Student: I have two sequences. The target is a methyl-accepting transducer domain-containing protein from unclassified Rhodocyclales: MPLTTCTTSLDGGVAQLEQLGAVFAHARGAVEAANQGIDDIARAVSEHSGNSGNIASHIDQIAAMAERNSQAVAEAHKATRSLVDLTGQLQTSISRFRV
The binder, a 75-residue minibinder and the first parent sequence, is: MDEVIKEQAVSLLEGALDYLEDPMENFEEQKDIVKAMDDDGDDDSEEILEMIEENEKSVKSIYDDLEKALKIILS
Where do they meet?

Tutor: Mostly helix against helix. The binder has two long helices joined by a loop near Asp42. Helix 1 runs along target residues from Leu90 back to His58, and helix 2 along the stretch from Ile41 back to Gln16. The target's surface there is largely greasy (leucine, isoleucine, valine, alanine), with polar residues such as His26, His48 and Asn69 among them. Nothing here is measured in a lab: a structure prediction model supplies the poses, and its view of the interface decides whether each change helps or hurts.

Student: How does the first candidate, L13N+I33A+I72V, look for binding?

Tutor: All three residues are greasy. In helix 1, Leu13 rests on the target's Leu83, and Ile33 reaches His58, Gln61, Ile62 and Met65. Near the end of helix 2, Ile72 touches Gln16, Gln19 and Leu20, and its backbone hydrogen-bonds to Gln16. The prediction is poor, with binding much worse, so the parent sequence stays. Asn13 only grazes Phe24 and Leu83, Ala33 keeps just Ile62, and Val72 loses Gln19 but keeps the backbone bond. Probably too much greasy surface is lost, though the three mutations can't be separated.

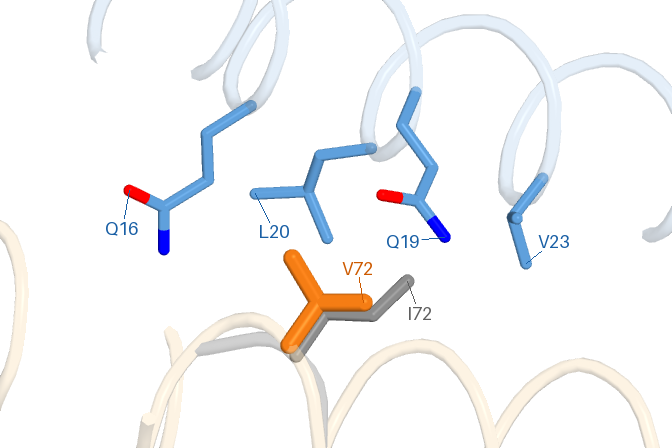
Close-up of I72V, with the old side chain in gray, the new one in orange and the target's Gln16, Gln19, Leu20 and Val23 in blue. Only one of the repeated predictions is pictured each time, with dashes for its possible hydrogen bonds; the text goes by what most predictions agree on, which may be fewer bonds.

Student: Please excuse the basic question, but what does D2V+Y19N+L66I do to affinity for the target?

Tutor: Tyr19, in helix 1, lies against the target's Glu75. Asp2, at the start of the chain, grazes Leu90, and Leu66, in helix 2, grazes Ala27 and Thr80. The candidate is predicted to reduce affinity sharply, and the parent sequence is kept. Asn19 manages only light contact with Ala72 and Glu75, Val2 finds no steady partner, and Ile66 just skims Ala76. A likely factor is that asparagine is much smaller than tyrosine.

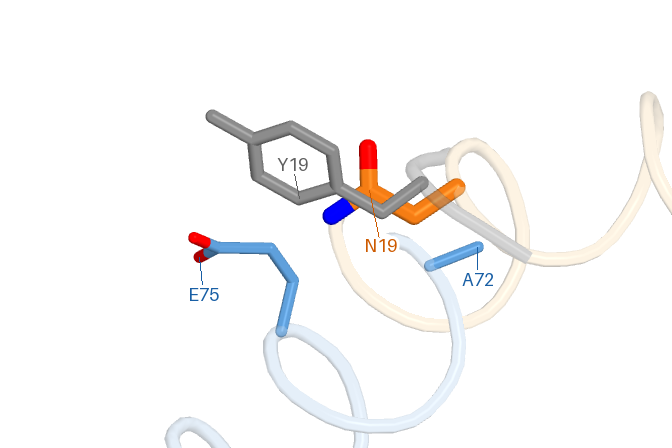
Close-up of Y19N beside the target's Ala72 and Glu75.

Student: Report the expected outcome of Y19K+F27H+D42G relative to the parent sequence.

Tutor: Tyr19 again starts against Glu75. Phe27, also in helix 1, skims Asn69, and Asp42, in the loop, hydrogen-bonds to the target's His48. Binding is likely strongly impaired, so this candidate is dropped. Lys19 touches Ala72 and Glu75 only lightly, despite a charge opposite to glutamate's. His27 is no closer to Asn69, and Gly42 has no side chain with which to keep the bond to His48, which may be part of the cost.

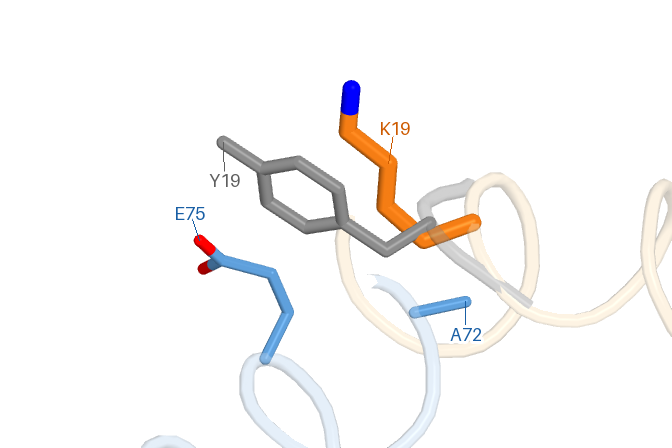
Close-up of Y19K beside the target's Ala72 and Glu75.

Student: Would Q30I+D40N+I62H hurt how this binder sticks to the target?

Tutor: Gln30 and Asp40, in helix 1, contact Met65 and Ile55. Ile62, in the middle of helix 2, sits against Ala30, Val31 and Val73. Yes, it's predicted to hurt, and badly; the parent sequence stands. Ile30 adds contact with Ile62 of the target, while Asn40 loses its partner. His62 gains hydrogen bonds to Thr80 and to the backbone of Ala27, but gives up Ala30 and Val73. Perhaps a polar ring suits that greasy spot poorly, even with new bonds.

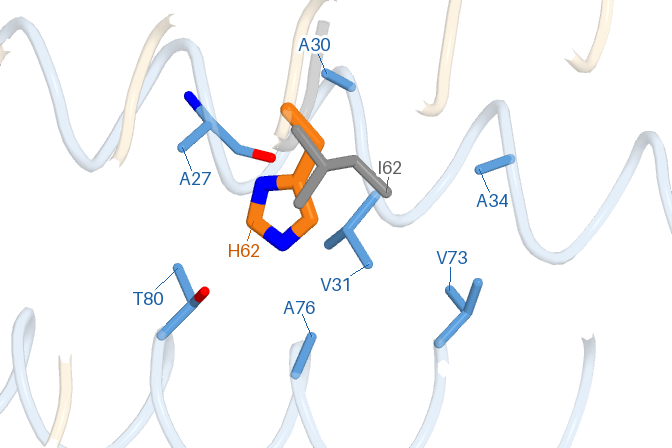
Close-up of I62H among the target's Ala27, Ala30, Val31, Ala34, Val73, Ala76 and Thr80.

Student: How does M1F+D42Q+S75N look for binding?

Tutor: Met1 has no steady contact, Asp42 bonds to His48, and Ser75, at the far end of the chain, grazes Gln16. This is another poor prediction, with binding much weaker, and nothing is carried forward. That is curious, because Phe1 gains Gln16, Leu17, Leu20 and Leu90. Gln42, however, loses His48 altogether, and Asn75 changes little. Losing the aspartate's charge beside His48 may matter, but the contacts alone don't settle it.

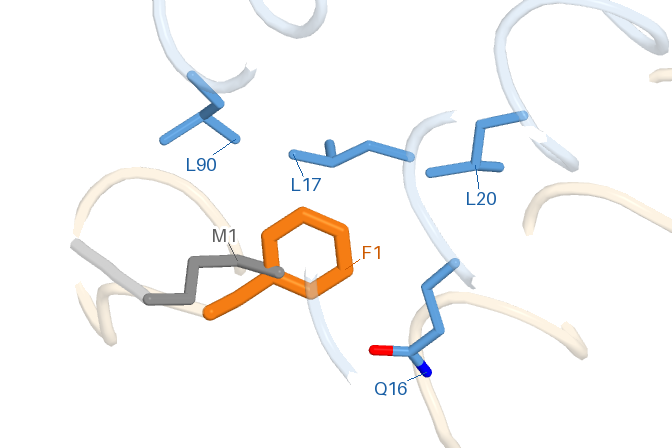
Close-up of M1F near the target's Gln16, Leu17, Leu20 and Leu90.

Student: Please excuse another basic question, but what does L20E+L66I do to affinity?

Tutor: Leu20, in helix 1, nestles against the target's Val73 and Ala76, while Leu66 grazes Ala27 and Thr80. The model expects a large reduction, so the parent sequence remains. Glu20 has no steady contact, and nearby contacts from Ala16, Tyr19 and Pro23 go too. Ile66 now meets Ala76, and the binder's Glu21 forms a salt bridge with Arg68, yet neither rescues the candidate. A charged side chain is probably a bad fit for a greasy patch.

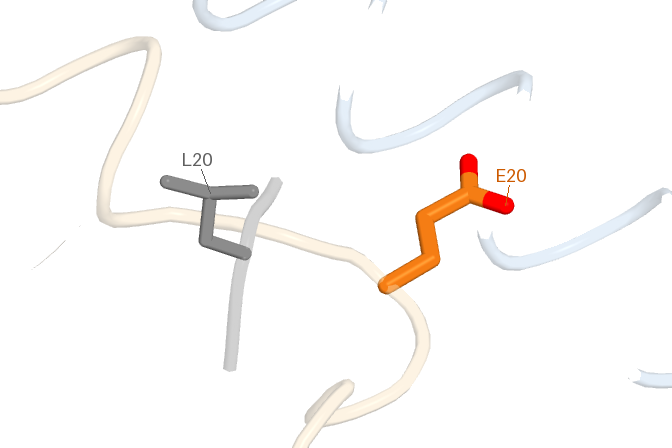
Close-up of L20E, with the old binder laid onto the new pose and no target residue close enough to be drawn.

Student: Report the expected outcome of D2N+F27A+I62M.

Tutor: Asp2 skims Leu90, Phe27 skims Asn69, and Ile62 sits on Ala30, Val31 and Val73. Binding is likely impaired, plainly rather than drastically, and the parent sequence is retained. Met62 holds Val31 and Val73 but loses Ala30. Asn2 behaves like Asp2, and Ala27 touches nothing. Methionine is still greasy, so its different shape may be part of the problem, but the blame can't be divided.

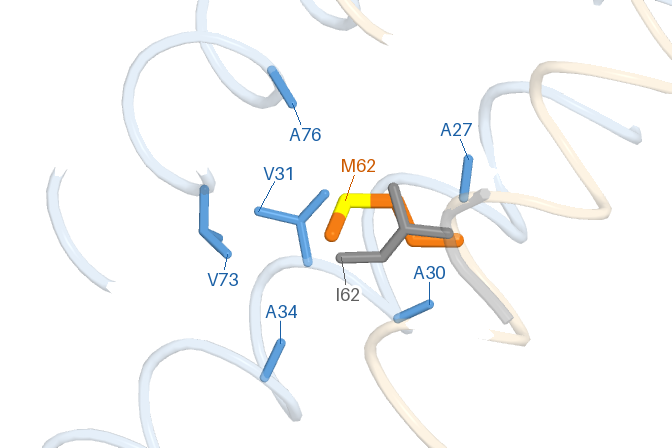
Close-up of I62M among the target's Ala27, Ala30, Val31, Ala34, Val73 and Ala76.

Student: Would I52P+K68R hurt binding?

Tutor: Both are in helix 2: Ile52 presses on the target's Ile41, and Lys68 lies along Val23. Yes, a large loss is predicted, and the parent sequence is unchanged. Pro52 loses Ile41, and Arg68 has only a light touch on Val23. Proline generally disrupts a helix, which is a plausible reason here.

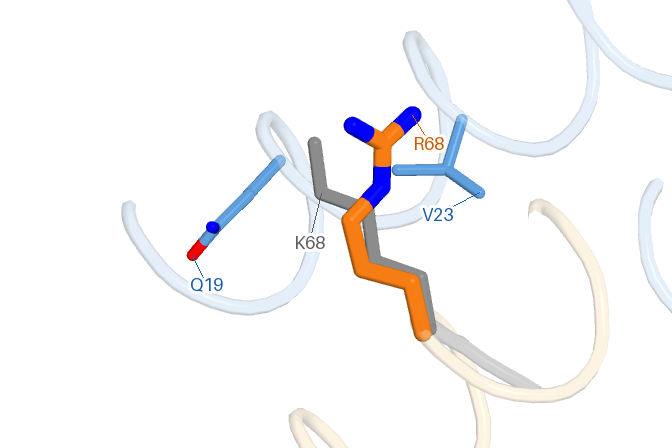
Close-up of K68R near the target's Gln19 and Val23.

Student: How does I62K+A69I look?

Tutor: Ile62 has its greasy trio of Ala30, Val31 and Val73, and Ala69, further along helix 2, rests on Phe24. The outlook is poor, with binding predicted to fall steeply; the parent sequence stays. The model can't settle on a placement for this candidate, so there are no new contacts to read. A lysine charge at a greasy position is one likely culprit, and a bulkier residue at 69 may be another.

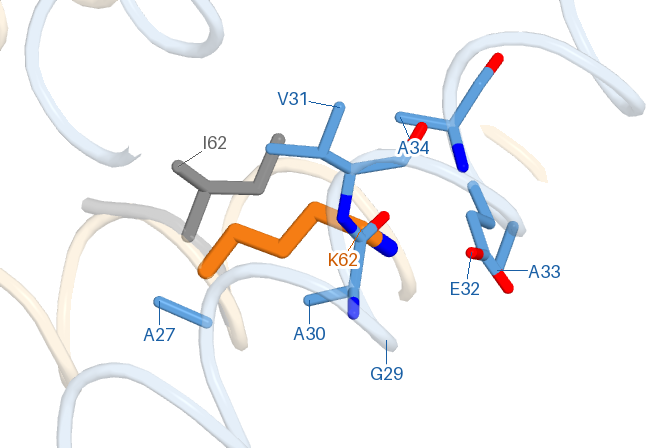
Close-up of I62K laid onto the earlier design's pose, with the target's Ala27, Gly29, Ala30, Val31, Glu32, Ala33 and Ala34.

Student: What does F27Y+N55S do to affinity?

Tutor: Phe27 merely grazes Asn69. Asn55, in helix 2, contacts Gly37, Ile38 and Ile41, and its side chain hydrogen-bonds to the backbone of Ala34. The pair is predicted to raise affinity, so both mutations are carried into a new parent sequence. Tyr27 now rests properly on Asn69. Ser55 keeps only Gly37, so contact there actually shrinks, while the binder's Gln30 gains a hydrogen bond to the backbone of the target's Ile62. Tyrosine's added hydroxyl may suit polar Asn69, but which mutation helps is unresolved.

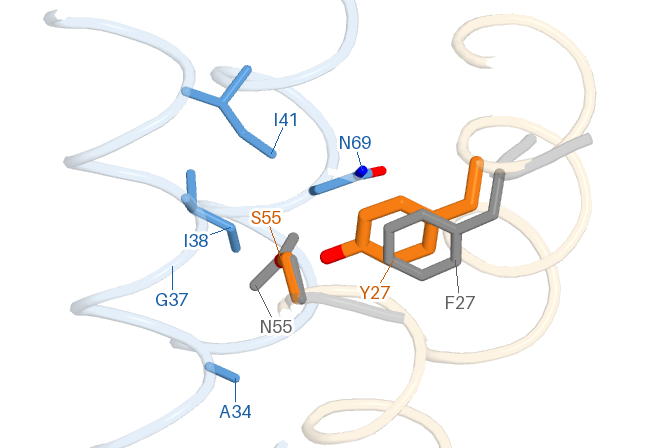
Close-up of N55S and F27Y, with the target's Ala34, Gly37, Ile38, Ile41 and Asn69.

Student: Report the expected outcome of L20Q+I48T against this new parent sequence.

Tutor: Leu20 now touches Ala76, and Ile48, early in helix 2, sits on Val45. Binding is likely much impaired, so neither mutation is kept. Gln20 hydrogen-bonds to the backbone of Ala72, and Thr48 bonds to His48, but the greasy contacts at both positions vanish. It seems that these new polar bonds don't make up for them.

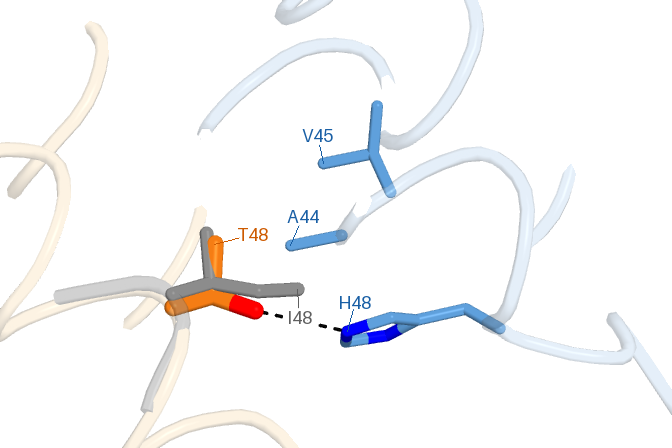
Close-up of I48T near the target's Ala44, Val45 and His48.

Student: Would L12F+N26R+D65E hurt?

Tutor: Leu12, in helix 1, contacts Ser82 and Leu83. Asn26 touches Met65 and hydrogen-bonds to Asn69. In helix 2, Asp65 bonds to His26 and to the backbone of Ala27. Yes, the predicted harm is large, and the parent sequence holds. Phe12 adds Leu86, but Arg26 ends up close to the target's Arg68, and Glu65 loses both hydrogen bonds. Like charges repel, so Arg26 is a reasonable suspect, though not a proven one.

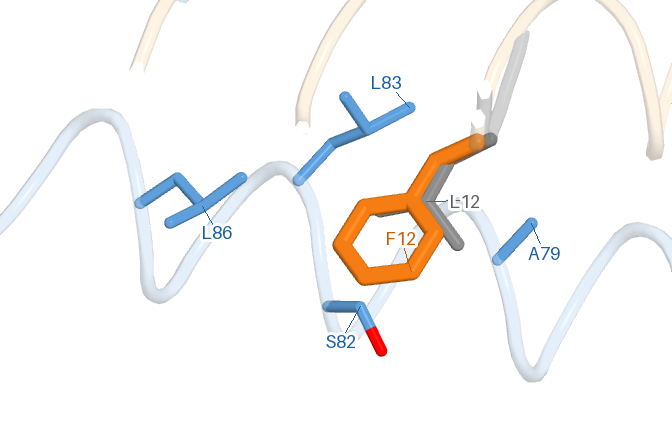
Close-up of L12F near the target's Ala79, Ser82, Leu83 and Leu86.

Student: How does I52L+S58T+A69P look?

Tutor: All three are in helix 2, where Ile52 meets Ile41, Ser58 meets Ala33 and Ala34, and Ala69 meets Phe24. It looks poor, with a steep predicted drop, and the parent sequence stays. Yet Leu52 keeps Ile41, Thr58 adds Ala30, and Pro69 adds Leu20 and Val23. Local contacts don't explain the result; a proline within the helix might.

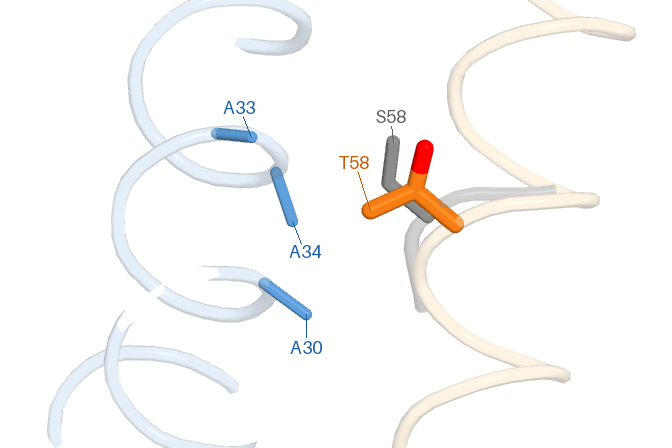
Close-up of S58T beside the target's Ala30, Ala33 and Ala34.

Student: What does E29Y+D42N do to affinity?

Tutor: Glu29, in helix 1, lies against Met65, and Asp42 hydrogen-bonds to His48. A large reduction is predicted, so the parent sequence is kept. Tyr29 still meets Met65, but Asn42 only skims His48 and Ile55, although Asp44 picks up a bond to His48. Asparagine lacks aspartate's negative charge, which may weaken the pairing with histidine.

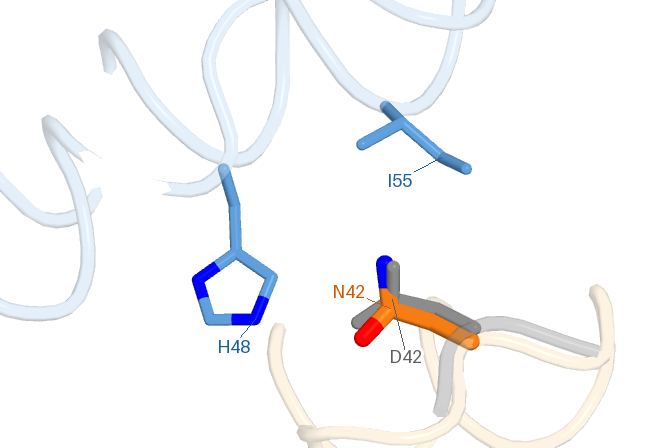
Close-up of D42N near the target's His48 and Ile55.

Student: Report the expected outcome of N26T+Q30N+S55R.

Tutor: Asn26 bonds to Asn69, Gln30 bonds to the backbone of Ile62, and Ser55 rests on Gly37. Binding is likely badly impaired, and the parent sequence remains. No trustworthy placement emerges, so the new contacts are unknown. Arginine is far larger than serine and may crowd the spot by Gly37, but the other two mutations could matter as much.

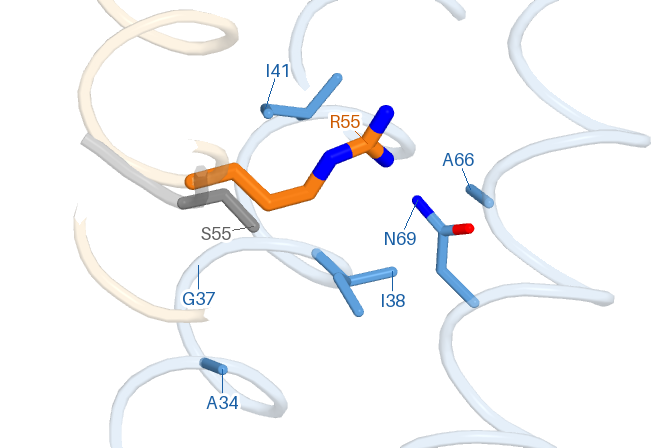
Close-up of S55R near the target's Ala34, Gly37, Ile38, Ile41, Ala66 and Asn69.

Student: Would E29K+I33L+D40E hurt how the binder sticks?

Tutor: All three are in helix 1. Glu29 touches Met65, Ile33 covers His58, Gln61, Ile62 and Met65, and Asp40 grazes Asn54 and Ile55. No, it should help, according to the model, and all three mutations join the parent sequence. Lys29 keeps Met65, Leu33 keeps all but Met65, and Glu40 now sits firmly on Ile55, perhaps because it is longer. Tyr27 loses its contact with Asn69, so the contacts explain the gain only partly.

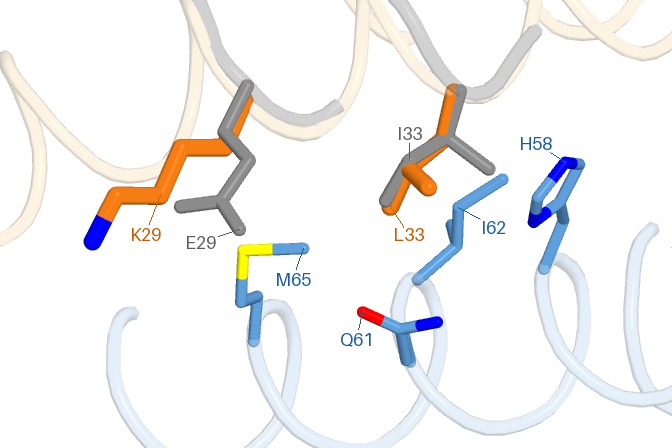
Close-up of I33L and E29K, with the target's His58, Gln61, Ile62 and Met65.

Student: So which design ends up best?

Tutor: That last one, predicted to be far better than the starting design. It carries F27Y, E29K, I33L, D40E and N55S: MDEVIKEQAVSLLEGALDYLEDPMENYEKQKDLVKAMDDEGDDDSEEILEMIEESEKSVKSIYDDLEKALKIILS

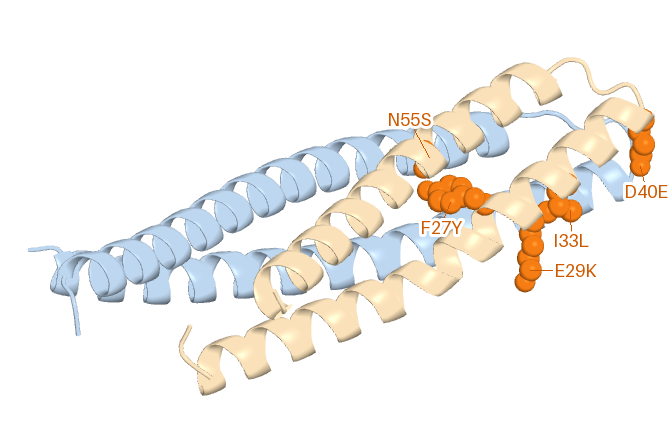
The whole final complex, with the target in pale blue, the binder in pale orange and the side chains that differ from the start as orange spheres.

Student: What does this target want from a binder, then?

Tutor: The predictions favor greasy side chains where the helices meet its greasy face. Leu20 and Ile62 are the clearest cases: Glu and Gln at 20, and His, Lys and even Met at 62, all appear in weaker candidates. Ile5, Leu12, Leu13, Ile52, Ile72 and Ile73 line the same face. Position 33 seems to want bulk, since Leu appears in a gain and Ala in a loss.

Polar residues matter at particular spots. Keep Asp42 for His48, as Gly, Gln and Asn there all come with large predicted losses. Asp65 for His26, Asn26 for Asn69 and Gln30 for the backbone of Ile62 also look worth keeping. Tyr19 suits Glu75 better than Asn or Lys seems to. Near Gly37, small Ser55 is favored over Arg.

Avoid charge in the greasy patches, extra positive charge near Arg68, and proline inside helix 2. Don't count on a new contact or hydrogen bond to make up for a lost one. Every mutation was tested in company, so these are leanings, not verdicts on single residues, and whether any of these designs really binds is unknown.